Client: The target is PqqD, the pyrroloquinoline quinone biosynthesis peptide chaperone from Alphaproteobacteria, and the binder is a nanobody, numbered sequentially along its chain.

Target sequence: MSAPRLSPHARLHYDRRRESWVLLAPERVLVLDDVAYAILRRLDGQHDVARLAAALAEEYDAPASAIAEDVREVLEDLRRKGLVQP

Starting nanobody: EVQLVESGGGLVEAGGSLRLSCVASGLTFSKYSMAWFRQVPGQEREFVSHINLDDGSTYYADSVKGRFTISRDNAKNAMYLQMNELKPDDTAVYYCAANNVERVIRRRESAYDFWGQGTQVTVSS

A model of the two together, with the target as the first chain:
Amino acid sequence: MSAPRLSPHARLHYDRRRESWVLLAPERVLVLDDVAYAILRRLDGQHDVARLAAALAEEYDAPASAIAEDVREVLEDLRRKGLVQP
Amino acid sequence: EVQLVESGGGLVEAGGSLRLSCVASGLTFSKYSMAWFRQVPGQEREFVSHINLDDGSTYYADSVKGRFTISRDNAKNAMYLQMNELKPDDTAVYYCAANNVERVIRRRESAYDFWGQGTQVTVSS
């Protein structure tokens, strides 16, 4: 329960026309910035939120608290949309 | 052509209230998220609030939570920010922002493609 995973109904796709990554789902397309993509590609059921935030904070040379806020916002939004388990 | 025009700024005493308006033209609201940001000269823009167009859900920066309310009126192509219990620290230029795609992270400037010119809010002590 502590390691979130993208729903099998959602997948990451590089959209050549937009020149950006998107998250494809049955009724919506979410356009991703670099931070959002970095978060979503790690939602594989193997990383809890704390480890995810710590790794990203190091990768982006950014405060861990700011990254953790981004991660929490993403997970809350995606859970409401049924795009992340649990 | 997309244009966002803010209004409603002004001078107000601490503890007072203001309502900001943002009127959009050239946008179809069915797919946009909209937000308010604010900026003190010499600083980066600070996220204030956003409203999601698909389900109407709202999000607020901790510094304004409980005091500010974001809302929209689709019939008028307008978004509002009701600002209550204003403090001198709320003094800033307030910007309306919008995008035409759904984003995952909506607290960042990079999530928004369209910006208004800003309206000044000054809170005196």

How does it sit?

Consultant: Every structure and every effect on binding here is computed, not measured. The nanobody docks mainly through CDR3. Its V101 and R103 rest against target V31, while E102 forms salt bridges with target R28 and K81 and a backbone hydrogen bond with V31. Binder V104 lies against target L30, L32 and V74, and I105 against V35, A36, D70 and V74. Binder R106, R107 and R108 pair with the acidic helix residues E69, D70, E73 and D77. From CDR2, D54 reaches target R28.

Client: What does N52R+N100V+I105L do as a first step?

Consultant: Predicted affinity is lower, so the parent sequence stays. Binder position 52 in CDR2, previously without a steady contact, now holds an arginine near target R28, R80 and K81, and the D54 salt bridge disappears. Repulsion is a plausible cause. In CDR3, L105 covers much the same surface as isoleucine, and position 100 stays out of contact.

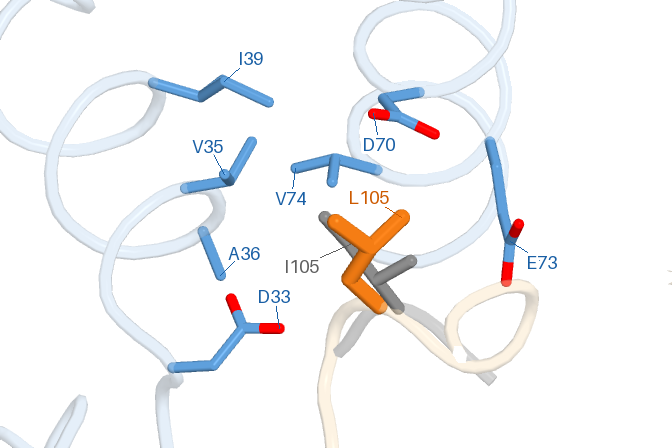
I105L near target V35, D70, E73 and V74, with the old side chain gray, the new one orange and target residues blue. These views use one predicted model apiece and draw its polar contacts as dashes; the text goes by what most predictions agree on, which may be fewer bonds.

Client: And D54R+R103F+R107G?

Consultant: The calculation disfavors it and finds no reliable docking. The mutations reverse the charge facing target R28, alter a contact with V31, and remove the arginine that pairs with E69 and E73. Lost charge pairing may be responsible, but their effects cannot be separated.

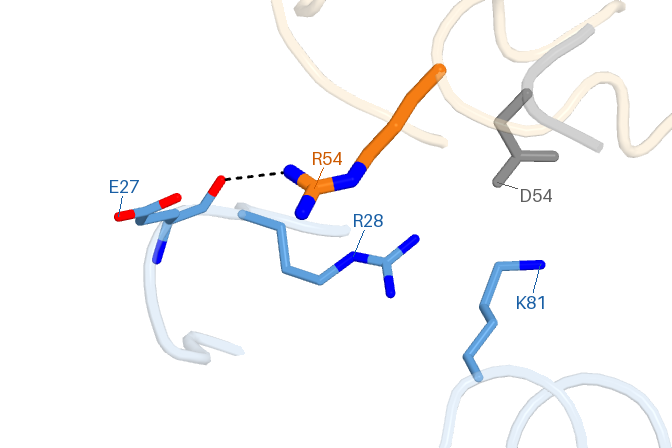
D54R with target E27, R28 and K81.

Client: How about H50R+R107F+R108L?

Consultant: It is predicted to bind much more weakly, with no dependable placement. Binder H50 only grazes target E73 in the parent sequence, whereas R107 and R108 form salt bridges with E69, E73 and D70. Hydrophobic replacements probably suit that acidic surface poorly.

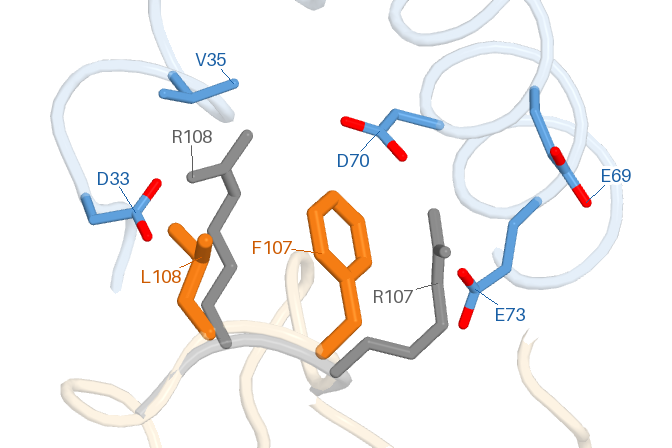
R107F+R108L with target E69, D70 and E73.

Client: What happens with N52D+I105G+R106H?

Consultant: This is expected to enhance affinity, and it becomes the parent sequence. Binder G105 gives up isoleucine's hydrophobic contacts but makes a backbone hydrogen bond to target D77. H106 keeps the backbone bond to E73, shedding both arginine's salt bridge with D77 and its like-charge approach to K81. D52 has no steady partner. Meanwhile, binder V104 reaches target L78 and R108 gains D33. The loop may seat better, though no single mutation can be credited.

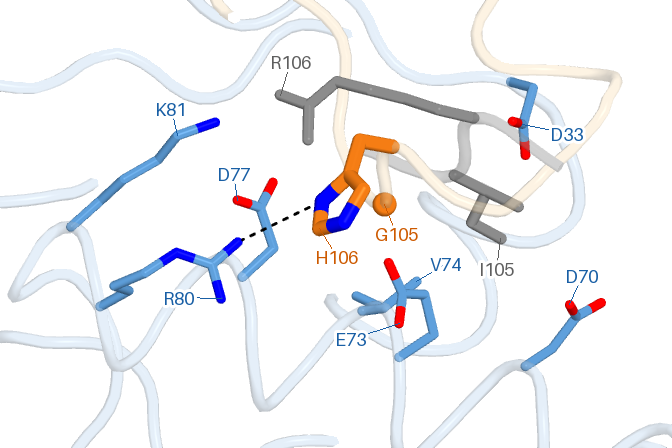
I105G+R106H with target E73, V74, D77 and K81.

Client: Next is V104S+H106Y+R107N.

Consultant: Predicted affinity is far lower, and the binding arrangement becomes uncertain. Serine replaces a valine lying against target L30, V74 and L78, while both other mutations alter binder residues bonded to E73. Putting a polar group on a hydrophobic patch is one likely cost.

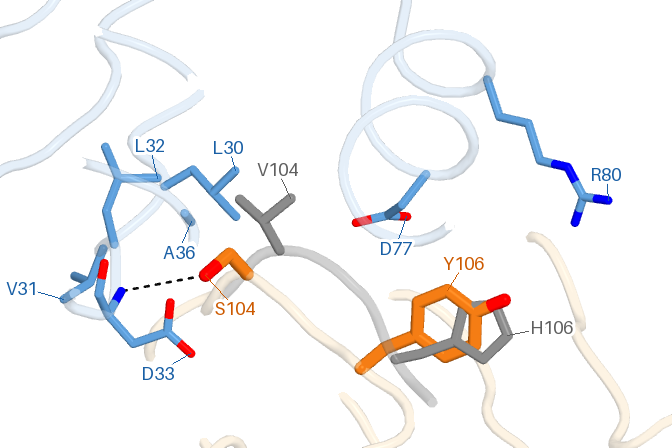
V104S+H106Y with target L30, L32, A36 and D77.

Client: What about E102F+V104A+S110A?

Consultant: It is strongly disfavored by the calculation, which cannot place it reliably. Phenylalanine cannot keep E102's salt bridges with target R28 and K81, alanine offers less hydrophobic bulk at 104, and A110 lacks the hydroxyl for bonding to target D33. Any of these could matter.

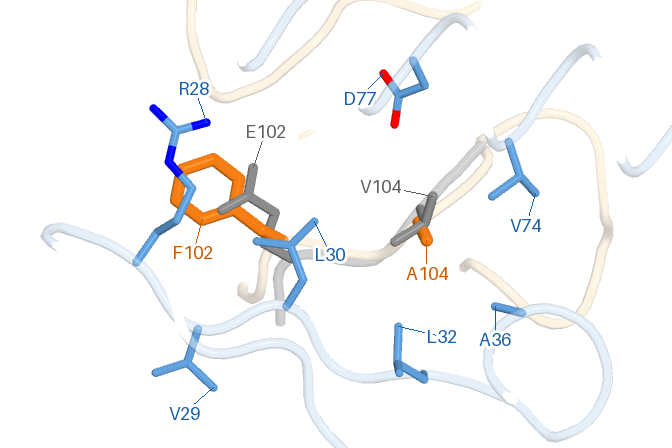
E102F+V104A with target R28, L30, L32 and V74.

Client: And Y59I+G105F+R108E?

Consultant: This variant is predicted to bind more weakly. Binder F105 covers the surface that isoleucine originally did, but I59 in CDR2 loses tyrosine's contact with target R80. E108 loses the salt bridges to D33 and D70, as expected for an acid facing acids. The added hydrophobic contact apparently fails to offset the losses.

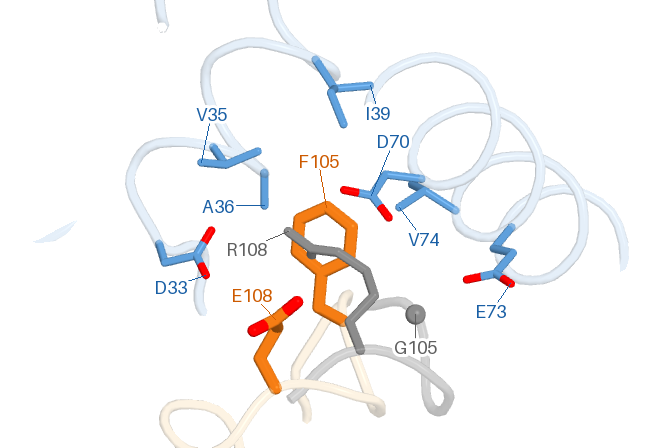
G105F+R108E with target D33, V35, D70 and V74.

Client: How does N100V+R103P+H106R fare?

Consultant: It is expected to reduce affinity sharply, and no trustworthy complex emerges. Binder N100 has no steady contact to lose. Proline at 103, beside target V31, may distort the loop, and restoring R106 may bring positive charge back toward target K81. Both explanations are tentative.

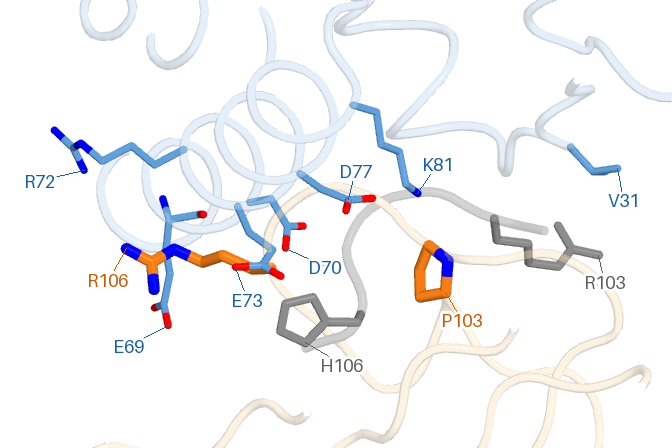
H106R+R103P, laid onto the parent sequence's pose, with target V31, E73, D77 and K81.

Client: What does R107P do alone?

Consultant: Predicted affinity is much lower. The binder shifts, and position 107 leaves target E73 to lie against V31. New backbone bonds form with target V29, V31 and D33, but those from binder G105 and H106 to the helix vanish. Proline lacks both a positive charge and a backbone NH, and it restricts the loop's shape, so the cause could be chemical or geometric.

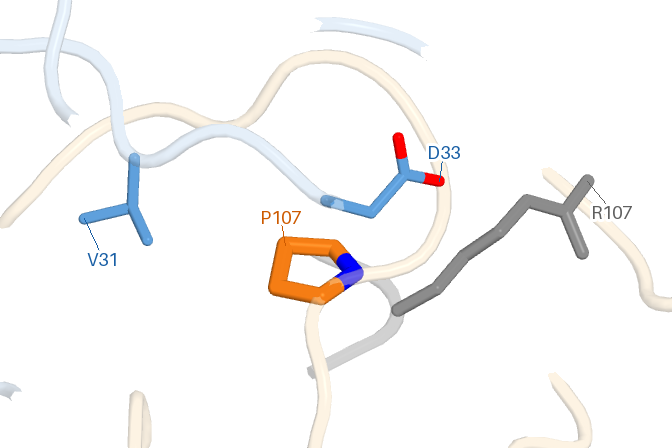
R107P with target V31 and D33, the old binder laid onto the new pose.

Client: And R103Y?

Consultant: Predicted affinity is essentially unchanged, so the parent sequence is kept. Tyrosine rests against target V31 just as arginine does, suggesting that this contact needs no charge. Binder V104 gains a backbone bond with V31 and a contact with A36, without a clear benefit.

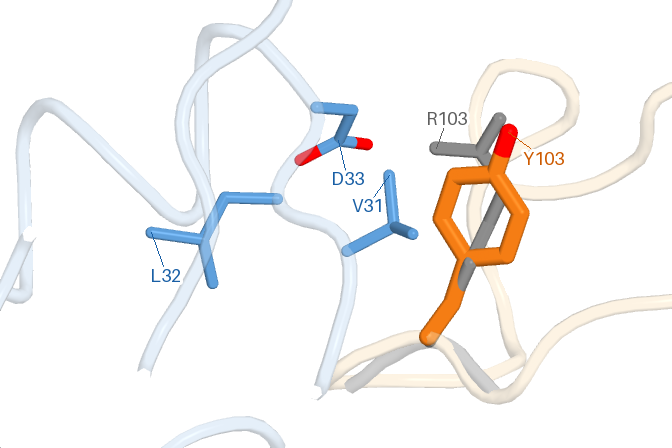
R103Y with target V31, L32 and D33.

Client: What about S57A?

Consultant: It is predicted to bind more tightly and is carried forward. Serine at this CDR2 position has no steady contact, whereas alanine sits against target R80. Binder D52 and D55 also form salt bridges with R80. Removing the hydroxyl may let CDR2 settle around that arginine, outweighing the lost backbone bonds from G105 and R107 and a closer approach of binder D62 to target E69.

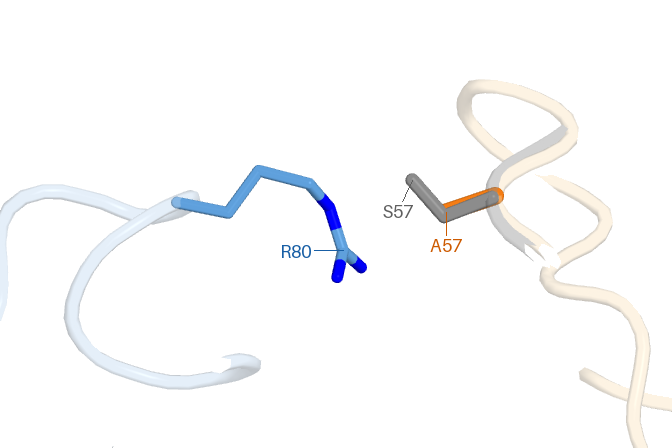
S57A with target R80, the old binder laid onto the new pose.

Client: Next comes D52G+D55S+V104Y.

Consultant: The calculation strongly disfavors it, leaving its position on the target unresolved. Both binder acids paired with target R80 are removed. Tyrosine also replaces a valine enclosed by target L30, L32, A36, V74 and L78, where a large ring may not fit.

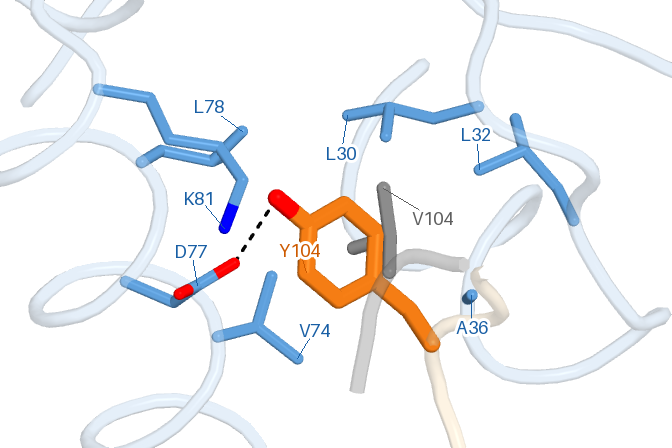
V104Y with target L30, L32, A36, V74 and L78.

Client: And A57R+R107L+R108I?

Consultant: Much weaker binding is predicted, again without a credible docking. Binder R57 would put a positive charge beside target R80. The other mutations remove R107's salt bridges with target E69 and D70, and R108's with D33 and D70. Electrostatics probably suffer in both regions.

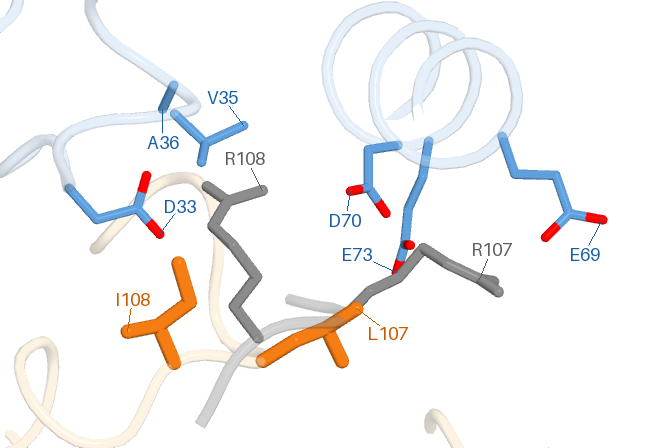
R107L+R108I with target D33, E69 and D70.

Client: How about Y59Q+R103F+R108H?

Consultant: This is expected to reduce affinity substantially. Binder Y59 lies along target E73 and E76 and hydrogen bonds to R80, while glutamine merely brushes E73. H108 loses arginine's salt bridges, and those from binder D52 to R80 and E102 to K81 also go. F103 makes fuller contact with target V31, L32 and D33, apparently too little to compensate.

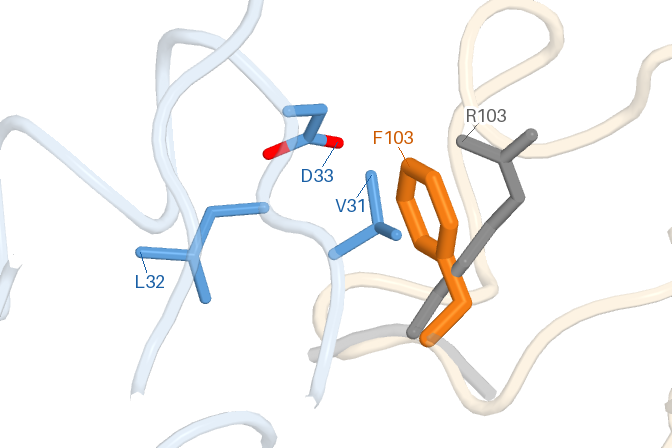
R103F with target V31, L32 and D33.

Client: What does V104S do by itself?

Consultant: Predicted affinity is far lower. Serine keeps the backbone bond with target V31 but loses valine's contacts with L30, L32, A36, V74 and L78. Binder A57 and R107 also lose hold of target R80 and E69, respectively. Since this step isolates the mutation, it is good evidence that the valine side chain anchors the modelled interface.

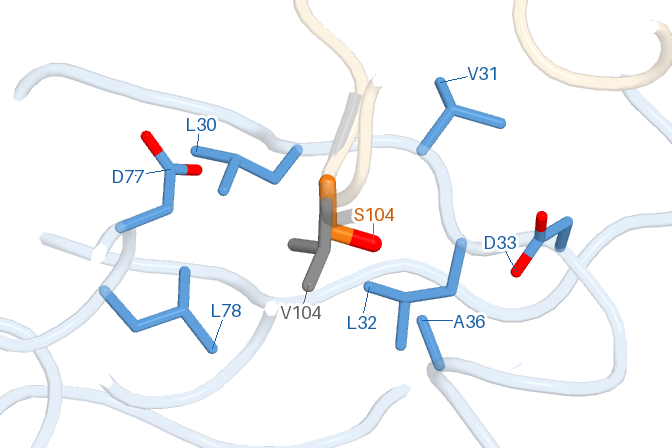
V104S with target L30, V31, L32, A36 and L78.

Client: And S33G in the binder?

Consultant: The calculation is about indifferent, and the mutation is not retained. Neither residue at this CDR1 position contacts the target steadily. Binder H106 gains a hydrogen bond to target D77, while R107 loses its salt bridge with D70.

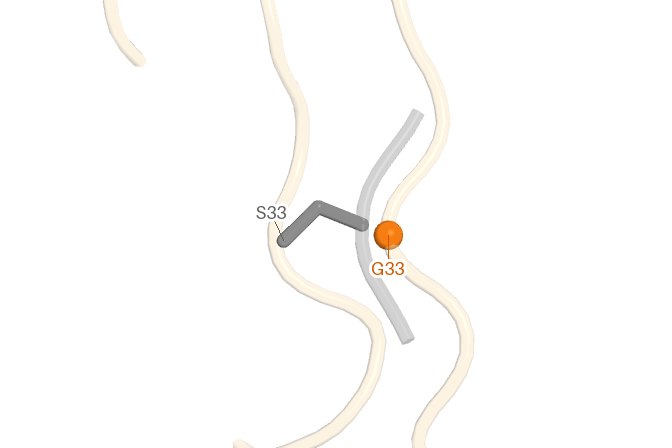
S33G, with no target residue close enough to be drawn.

Client: What happens with F29S+K31I+D55S?

Consultant: It is predicted to bind much more tightly and becomes the parent sequence. Binder positions 29 and 31 in CDR1 make no steady target contact before or after. S55 only skims target R80, giving up a salt bridge, and binder D54 loses R28, while R108 gains target D34. These contacts do not explain so large a gain, and no mutation is isolated.

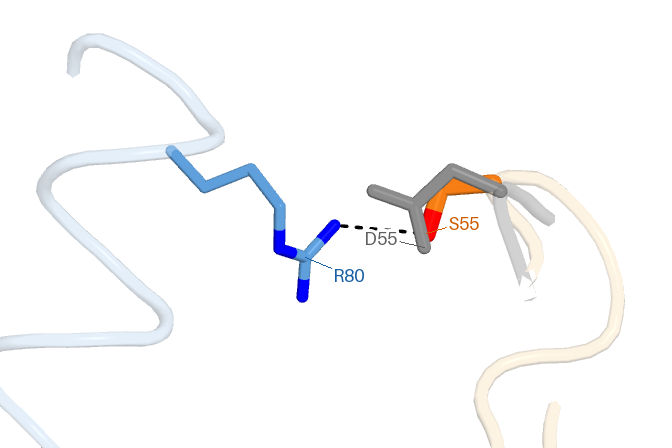
D55S with target R80.

Client: Which design comes out best overall?

Consultant: That one, carrying F29S+K31I+N52D+D55S+S57A+I105G+R106H. Its predicted affinity is far higher than the starting design's, and its interface is modelled with confidence.

Final nanobody: EVQLVESGGGLVEAGGSLRLSCVASGLTSSIYSMAWFRQVPGQEREFVSHIDLDSGATYYADSVKGRFTISRDNAKNAMYLQMNELKPDDTAVYYCAANNVERVGHRRESAYDFWGQGTQVTVSS

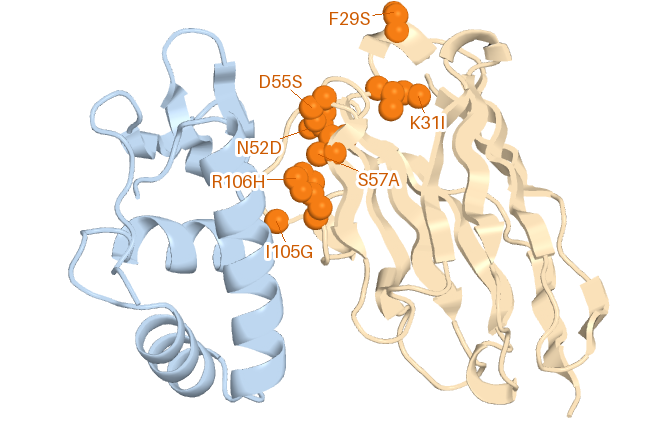
The final complex, with the target pale blue, the binder pale orange and side chains that differ from the start as orange spheres.

Client: So what does this target want from a binder?

Consultant: The predictions favor a compact hydrophobic anchor flanked by complementary charges. Binder V104 fits among target L30, L32, A36 and V74. Serine there is costly, and variants containing alanine or tyrosine also fare badly. Beside it, E102 pairs with target R28 and K81, and the backbones of both residues bond to V31. Binder R107 and R108 meet target E69, D70, D33 and D34. Every variant replacing E102 or either arginine is disfavored, although only R107P is tested alone.

The calculation also favors glycine at 105 with histidine at 106, introduced together with D52. In CDR2, it prefers alanine to serine at 57, against target R80, and the best design keeps Y59 along E73 and E76. Position 103 tolerates tyrosine as well as arginine.

The predictions argue against proline at 107, a polar residue at 104, hydrophobic or acidic replacements for R107 and R108, and new positive charges facing target R28, R80 and K81, with the charge advice resting on combined mutations.